# Nanobody designs against a DUF2249 domain protein

The target is a DUF2249 domain-containing protein from Actinomycetes, and the sequence used may be just one domain of it. The site spans a face of β-strands and the neighbouring loops and helices, mixing charged and hydrophobic side chains.

Target sequence: MTLYDPHAAADTDEFDVRKIPKSQRHPMIFARFDELAAGESFVLVNSHDPIHLREEFARDRPGTYDWRYLQGSTSDRLWRIRIVRITEP

Starting nanobody (VHH): QVQLQESGGGLVQPGGSLRLSCAASGSISSFNILGWYRQDPGKGRELVALIYSDGEIVYAGSVKGRFTISRDNAKNTVYLEMSSLKPEDTAVYYCNARRAIAPRTYEKFWGQGTQVTVSS

Predicted starting complex, target first:
Amino acid sequence: MTLYDPHAAADTDEFDVRKIPKSQRHPMIFARFDELAAGESFVLVNSHDPIHLREEFARDRPGTYDWRYLQGSTSDRLWRIRIVRITEP
Amino acid sequence: QVQLQESGGGLVQPGGSLRLSCAASGSISSFNILGWYRQDPGKGRELVALIYSDGEIVYAGSVKGRFTISRDNAKNTVYLEMSSLKPEDTAVYYCNARRAIAPRTYEKFWGQGTQVTVSS
């Protein structure tokens, strides 16, 4: 069976928060992150550069993650960030 | 189905270097994610390095700048080149491969592990 293309976009594990109320986004993102085992990841999809979320990760989960911008466009209002869990929960 | 075999572990002095190899019984180009993990006695297994099928590489902060993951698709082999080794790098190192079989669902394969001991 070869219908699934594992190289098609790193978005196979996308977590799109654009339709989630703003006040619930950060708690839900951390809940998703806290479920990851070491080496697992998801791709955050947001309409803006999530600078404050990045700051929260650095403050509240130091040394546990890798933050990598995959796409970022203010004009298209599309930002995709891979967040990888480094340590076991 | 797919088998992973690690080699290259051993005893080395602090500051030394080792190269770990992980030979796969099949094509490694089918895997979305290839990686190395390590486990200290009494702790959980921790990530050391990942290489994604699109060429992205992730390192744990403790090894960044000292370790290099690479792959050779022709030889179906994943490598971990370790330099500037420290006693805290002492662990069993495991090769891991993941292949997507559906969205968010991965088939996972582990090697048996190879011991790295950094000691004077």

Every structure and binding effect described here is predicted by computation, and none is measured. Numbering runs sequentially along each chain and follows no antibody scheme.

At the start, the binder's CDR2 lies against target Asp66, Arg68, Leu70 and Arg82, while CDR1 and CDR3 reach the target's N-terminal stretch. Each design edits the current lead, initially the starting nanobody, and its edits carry forward only if it outperforms that lead.

## L50N/V58I/P103G

With L50N/V58I/P103G, predicted binding is weaker. In the current lead, CDR2 residues Leu50 and Val58 rest against target Gly39 and Asp66, and CDR3 Pro103 against target Tyr4. The variant has no reliable pose, so contacts cannot show whether added polarity, bulk or loop flexibility is responsible.

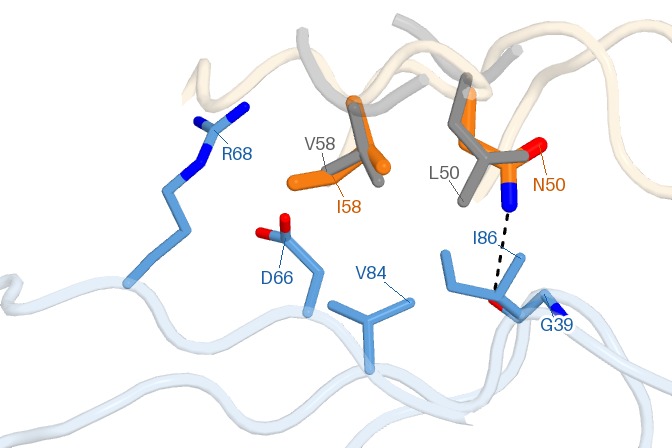
V58I and L50N near target Gly39, Asp66 and Val84, with old side chains gray, new ones orange and target residues blue. Throughout, dashed lines are the polar contacts of just the one model drawn; the description keeps to bonds found in a majority of the models.

## E56T/R98K/A100R

E56T/R98K/A100R outperforms in silico and becomes the current lead. In CDR3, Ala100 touched target Tyr4, whereas Arg100 lies along target Thr12 and Asp13 and forms salt bridges with Asp11 and Asp13. Lys98 loses the hydrogen bond that Arg98 made to the target's Gly39 backbone. In CDR2, Thr56 gives up the glutamate's salt bridge to target Arg82 but packs against Arg68 and Arg82.

The pose shifts, bringing binder Tyr52 onto target Gly39, Ser41 and Val84. Pairing an arginine with an acidic loop is a plausible source of the gain, though no edit is isolated.

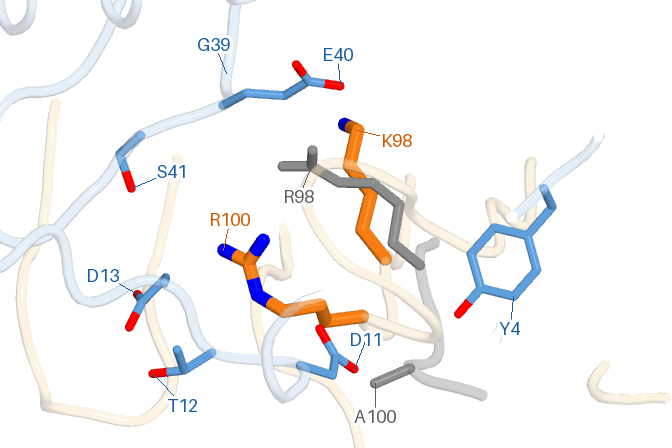
A100R and R98K near target Asp11, Asp13 and Gly39.

## I33L/I57H/Y59W

Predicted binding is much weaker with I33L/I57H/Y59W, and no dependable pose emerges. Beforehand, CDR1 Ile33 only grazes target Gly39 and Glu40. In CDR2, Ile57 bonds through its backbone to target Arg68, and Tyr59 has no lasting contact. These side chains may help shape the binder itself, but the contacts leave the loss unexplained.

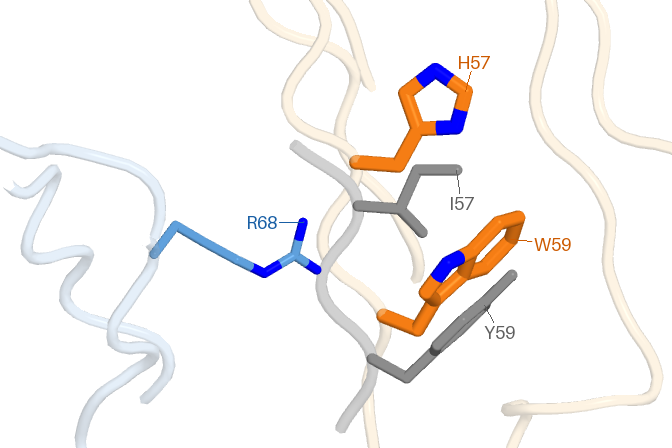
I57H and Y59W with target Arg68.

## V58A/K108D

V58A/K108D improves predicted binding, and both edits carry forward. Val58 touched target Asp66 and Val84, while Ala58 keeps only Asp66. In CDR3, Asp108 loses the salt bridge that Lys108 made with target Glu40. Lost contacts do not explain a gain, although a smaller residue 58 may let CDR2 settle more comfortably.

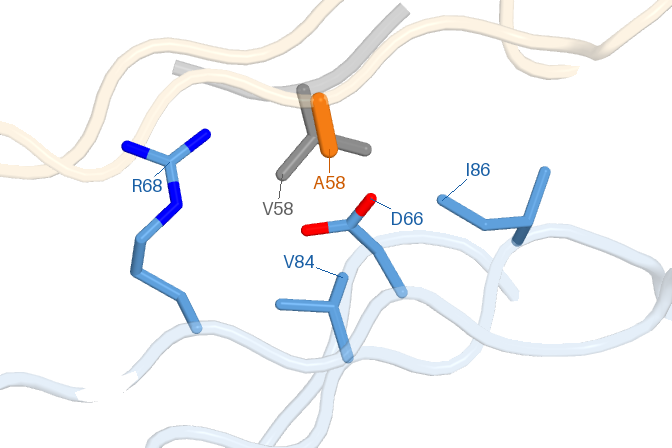
V58A beside target Asp66 and Val84.

## A58I

A58I underperforms in silico. Isoleucine adds contacts with target Arg68 and Val84 to the one with Asp66, but binder Tyr52 loses its hydrogen bond to target Ser41. This single edit suggests that branched bulk here nudges the rest of CDR2 out of place.

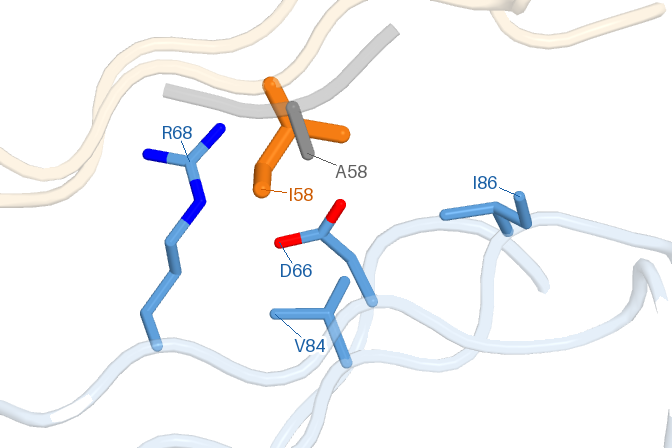
A58I among target Asp66, Arg68 and Val84.

## I57K/A102L

For I57K/A102L, predicted binding is sharply reduced. Lys57 retains the backbone hydrogen bond to target Arg68, and CDR3 Leu102 loses the alanine's faint contact with target Asp11. Binder Lys64 gains a salt bridge to target Asp66, while binder Asp54 leaves target Leu70. A new positive charge near the target's arginines could be unfavorable, but these modest changes do not account for so large a drop.

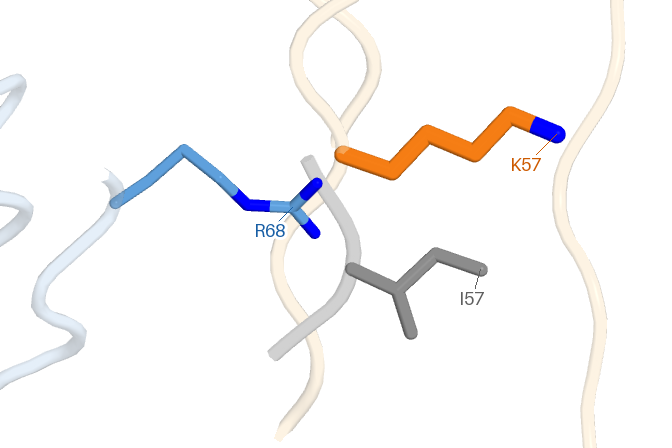
I57K beside target Arg68.

## R100E/A102I

R100E/A102I underperforms badly in silico and yields no trustworthy pose. Arg100 had hydrogen-bonded to the target's Asp11 backbone, lain along Thr12 and paired with Asp13, while Ala102 only brushed Asp11. Glutamate would face this acidic loop with a like charge, so repulsion is a likely cause, though Ile102 may contribute.

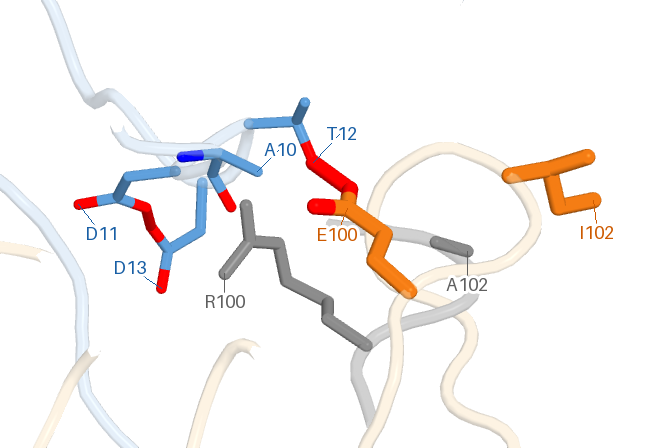
R100E and A102I by target Asp11, Thr12 and Asp13.

## Y52H

Y52H makes predicted binding much stronger and gives the new current lead. In CDR2, Tyr52 hydrogen-bonded to target Ser41 and the Gly39 backbone, and packed against Ser41, Arg82 and Val84. His52 engages only Arg82, through packing and a hydrogen bond.

Binder Asp54 now also packs against target Arg82, and framework Leu47 against target Gly39, while binder Ile57 loses its backbone bond to target Arg68. A neutral histidine can accept a hydrogen bond from arginine, and its compact ring probably lets the neighbouring residues seat better.

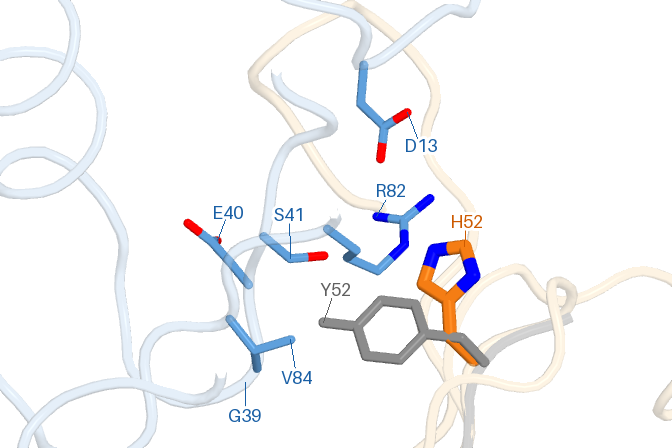
Y52H near target Gly39, Ser41, Arg82 and Val84.

## H52F/Y106F

Predicted binding is far weaker for H52F/Y106F. Phe52 touches target Ser41, Arg82 and Val84, but its ring cannot make the histidine's hydrogen bond. CDR3 Phe106 loses the tyrosine's contact with target Glu40. Packing also disappears between binder Leu47, Asp54 and Arg100 and target Gly39, Arg82 and Thr12, respectively. Both edits remove polar atoms, and either could matter.

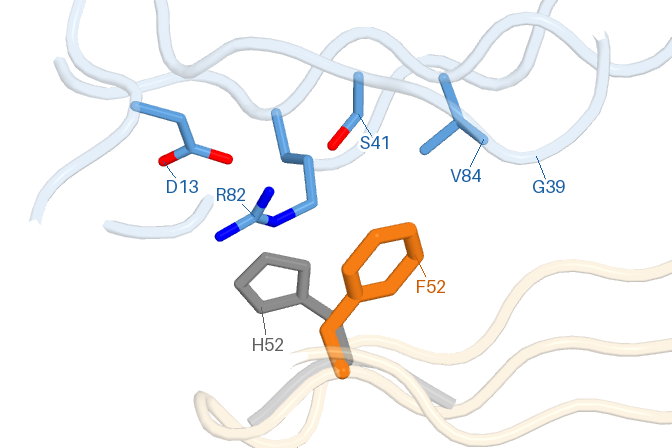
H52F beside target Ser41, Arg82 and Val84.

## L50I/D54M/R104S

With L50I/D54M/R104S, predicted binding is greatly reduced and the pose is unresolved. In the current lead, Leu50 covers target Gly39, and CDR2 Asp54 touches target Leu70 and pairs with Arg82. CDR3 Arg104 pairs with target Glu35, despite lying against the like-charged Arg32. Methionine and serine cannot form those salt bridges, a plausible cost that cannot be separated from reshaping residue 50.

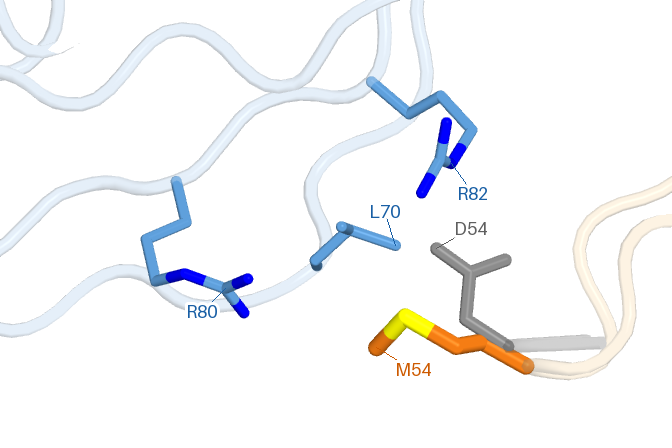
D54M near target Leu70, Arg80 and Arg82, with the variant laid onto the earlier design's pose.

## T56A

T56A alone weakens predicted binding. Thr56 packs against target Arg68 and Arg82, but alanine reaches only Arg68, and binder Leu47 loses target Gly39. Threonine's extra atoms appear to fill useful space between the arginines.

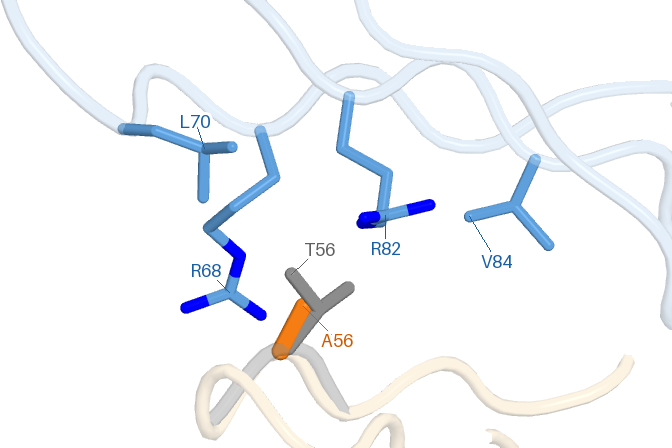
T56A near target Arg68 and Arg82.

## L50F/Y106F

L50F/Y106F underperforms by a wide margin in silico. Phe50 keeps the leucine's contact with target Gly39 and adds Val84, while Phe106 again loses target Glu40. The ring at 50 may be too bulky, or the hydroxyl at 106 may matter. Both designs with Y106F fare poorly, but neither isolates it.

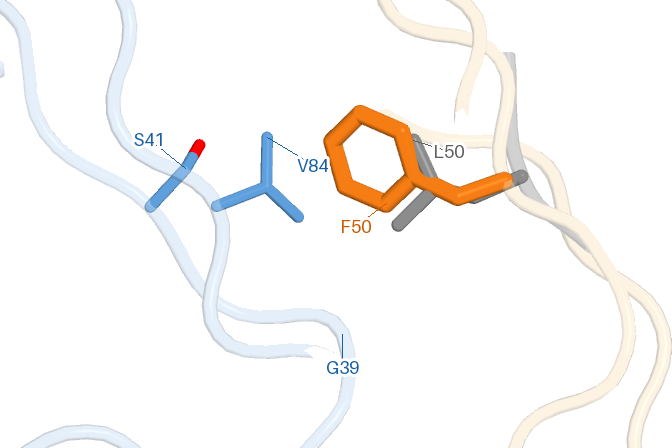
L50F against target Gly39 and Val84.

## L50R

L50R leaves predicted binding much weaker, with no convincing pose. Leu50 sits on target Gly39, where the lack of a side chain permits close approach. A long, charged arginine probably fits poorly there, especially with target Arg82 nearby. Asparagine, isoleucine and phenylalanine also appear in weaker designs, consistent with a need for leucine's particular shape.

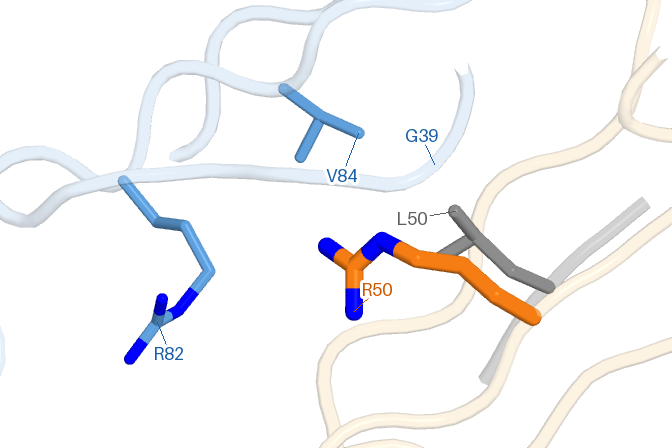
L50R near target Gly39, Arg82 and Val84.

## I33T/A58G/Y59V

Predicted binding is reduced with I33T/A58G/Y59V. Thr33 skims target Gly39 but no longer Glu40. Gly58 loses target Asp66 and only brushes Ile86, which Val59, unlike the tyrosine, does not reach. Binder Tyr106 gains a hydrogen bond to the target's Ser41 backbone, while binder Leu47 leaves target Gly39. Together, the smaller residues may remove too much packing.

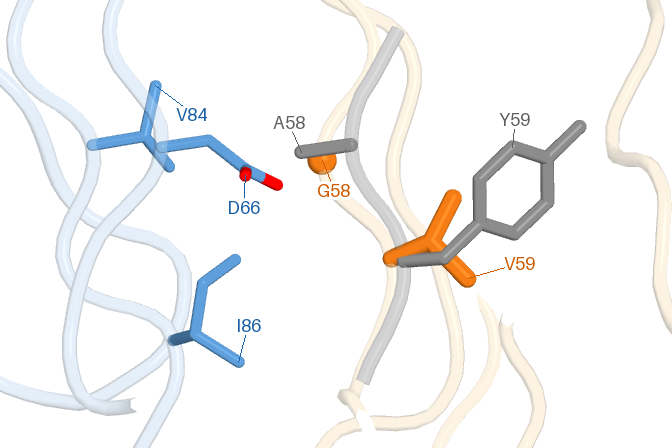
A58G and Y59V near target Asp66 and Ile86.

## H52W/D54E

H52W/D54E gives far weaker predicted binding. Trp52 packs against target Arg82 and Val84 without the histidine's hydrogen bond. Glu54 keeps the salt bridge to Arg82 but loses the aspartate's packing there and on target Leu70.

Binder Ile57 regains its backbone bond to target Arg68. However, binder Tyr37, Thr56 and Tyr106 lose their respective links to target Ala38, Arg82 and Glu40, suggesting that the larger pair disturbs the wider fit.

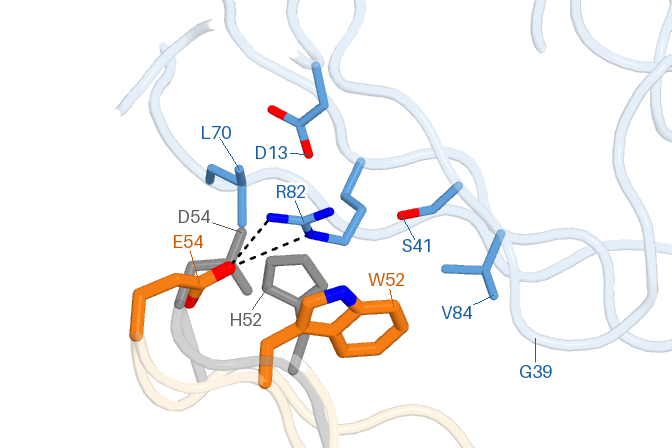
H52W and D54E near target Leu70, Arg82 and Val84.

## H52R/Y59D

In silico, H52R/Y59D underperforms heavily. Arg52 hydrogen-bonds to target Ser41 instead of Arg82, whose positive charge it now crowds. Asp59, replacing a tyrosine that grazed target Ile86, sits near the like-charged Asp66.

The pose shifts, adding backbone bonds from binder Leu47 and Ile57 to target Ile86 and Arg68, but binder Asp54 loses its packing on target Leu70 and Arg82. Repulsion at either edited position could outweigh the new bonds.

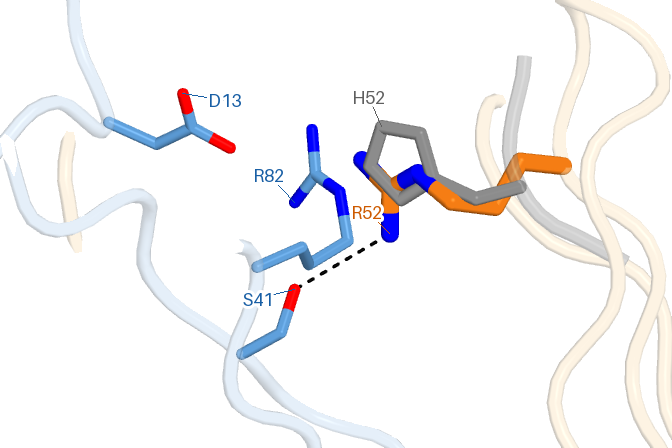
H52R beside target Ser41 and Arg82.

## T56D/R104T

T56D/R104T greatly reduces predicted binding. Asp56 forms salt bridges with target Arg68 and Arg82, where threonine simply packed, and touches Leu70. Yet binder His52 loses its hydrogen bond to target Arg82, and binder Asp54 its packing on target Leu70 and Arg82. Thr104 loses the salt bridge to target Glu35 and scarcely reaches Arg32. Asp56 may compete with its neighbours for Arg82, though the CDR3 loss could matter as much.

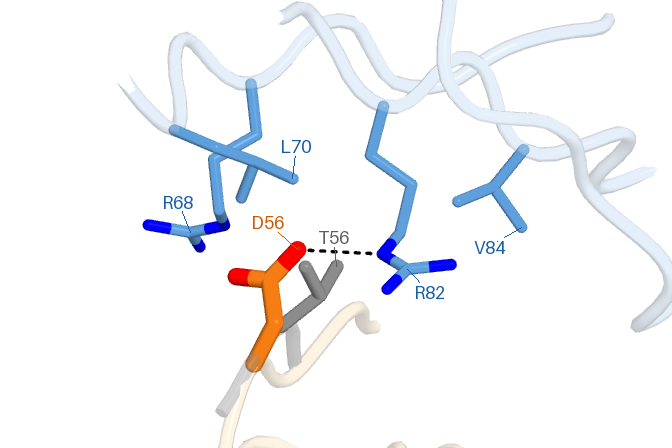
T56D near target Arg68, Leu70 and Arg82.

## H52W

With H52W alone, predicted binding is much weaker, and no reliable pose is found. The histidine's fit against target Arg82 is therefore not matched by tryptophan even with binder Asp54 intact. The indole is probably too large, and it lacks a nitrogen able to accept the hydrogen bond.

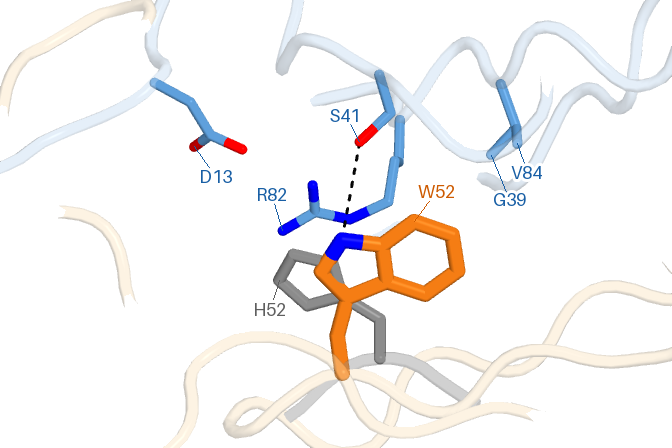
H52W near target Ser41, Arg82 and Val84.

## Final design

The best design is the one reached with Y52H, carrying Y52H/E56T/V58A/R98K/A100R/K108D relative to the start. Its predicted binding is much stronger than the starting nanobody's, and its interface is modelled with confidence.

Final sequence: QVQLQESGGGLVQPGGSLRLSCAASGSISSFNILGWYRQDPGKGRELVALIHSDGTIAYAGSVKGRFTISRDNAKNTVYLEMSSLKPEDTAVYYCNAKRRIAPRTYEDFWGQGTQVTVSS

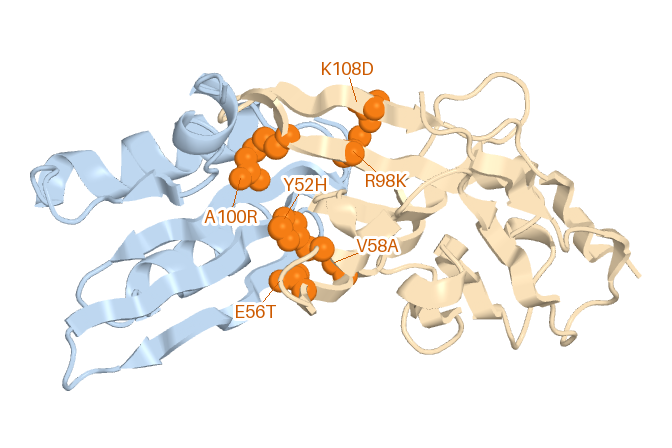
The whole final complex, with the target pale blue, the binder pale orange and side chains that differ from the start as orange spheres.

## What the target wants from a binder

The predictions favor a compact CDR2 gathered around target Arg82. Binder position 52 does best as histidine, a small ring able to hydrogen-bond. Asp54 supplies a short acidic partner, and Thr56 packs between target Arg68 and Arg82. Leucine is favored at binder position 50, over target Gly39, and alanine at 58, against target Asp66. Single edits support the choices at 50, 52, 56 and 58.

In CDR3, the predictions favor Arg100 facing the target's acidic Asp11–Asp13 loop, Arg104 pairing with target Glu35, and Tyr106 against target Glu40, although these preferences rest on combined edits. Framework Tyr37 and Leu47 complete the interface at target Ala38, Gly39 and Ile86.

The predictions disfavor added bulk at binder positions 50, 52 and 58, trimming 56 to alanine, and designs that put an acid at 100 or a base at 50 or 52. Extra contacts or salt bridges do not help predicted binding in designs that also disturb the arrangement around target Arg82.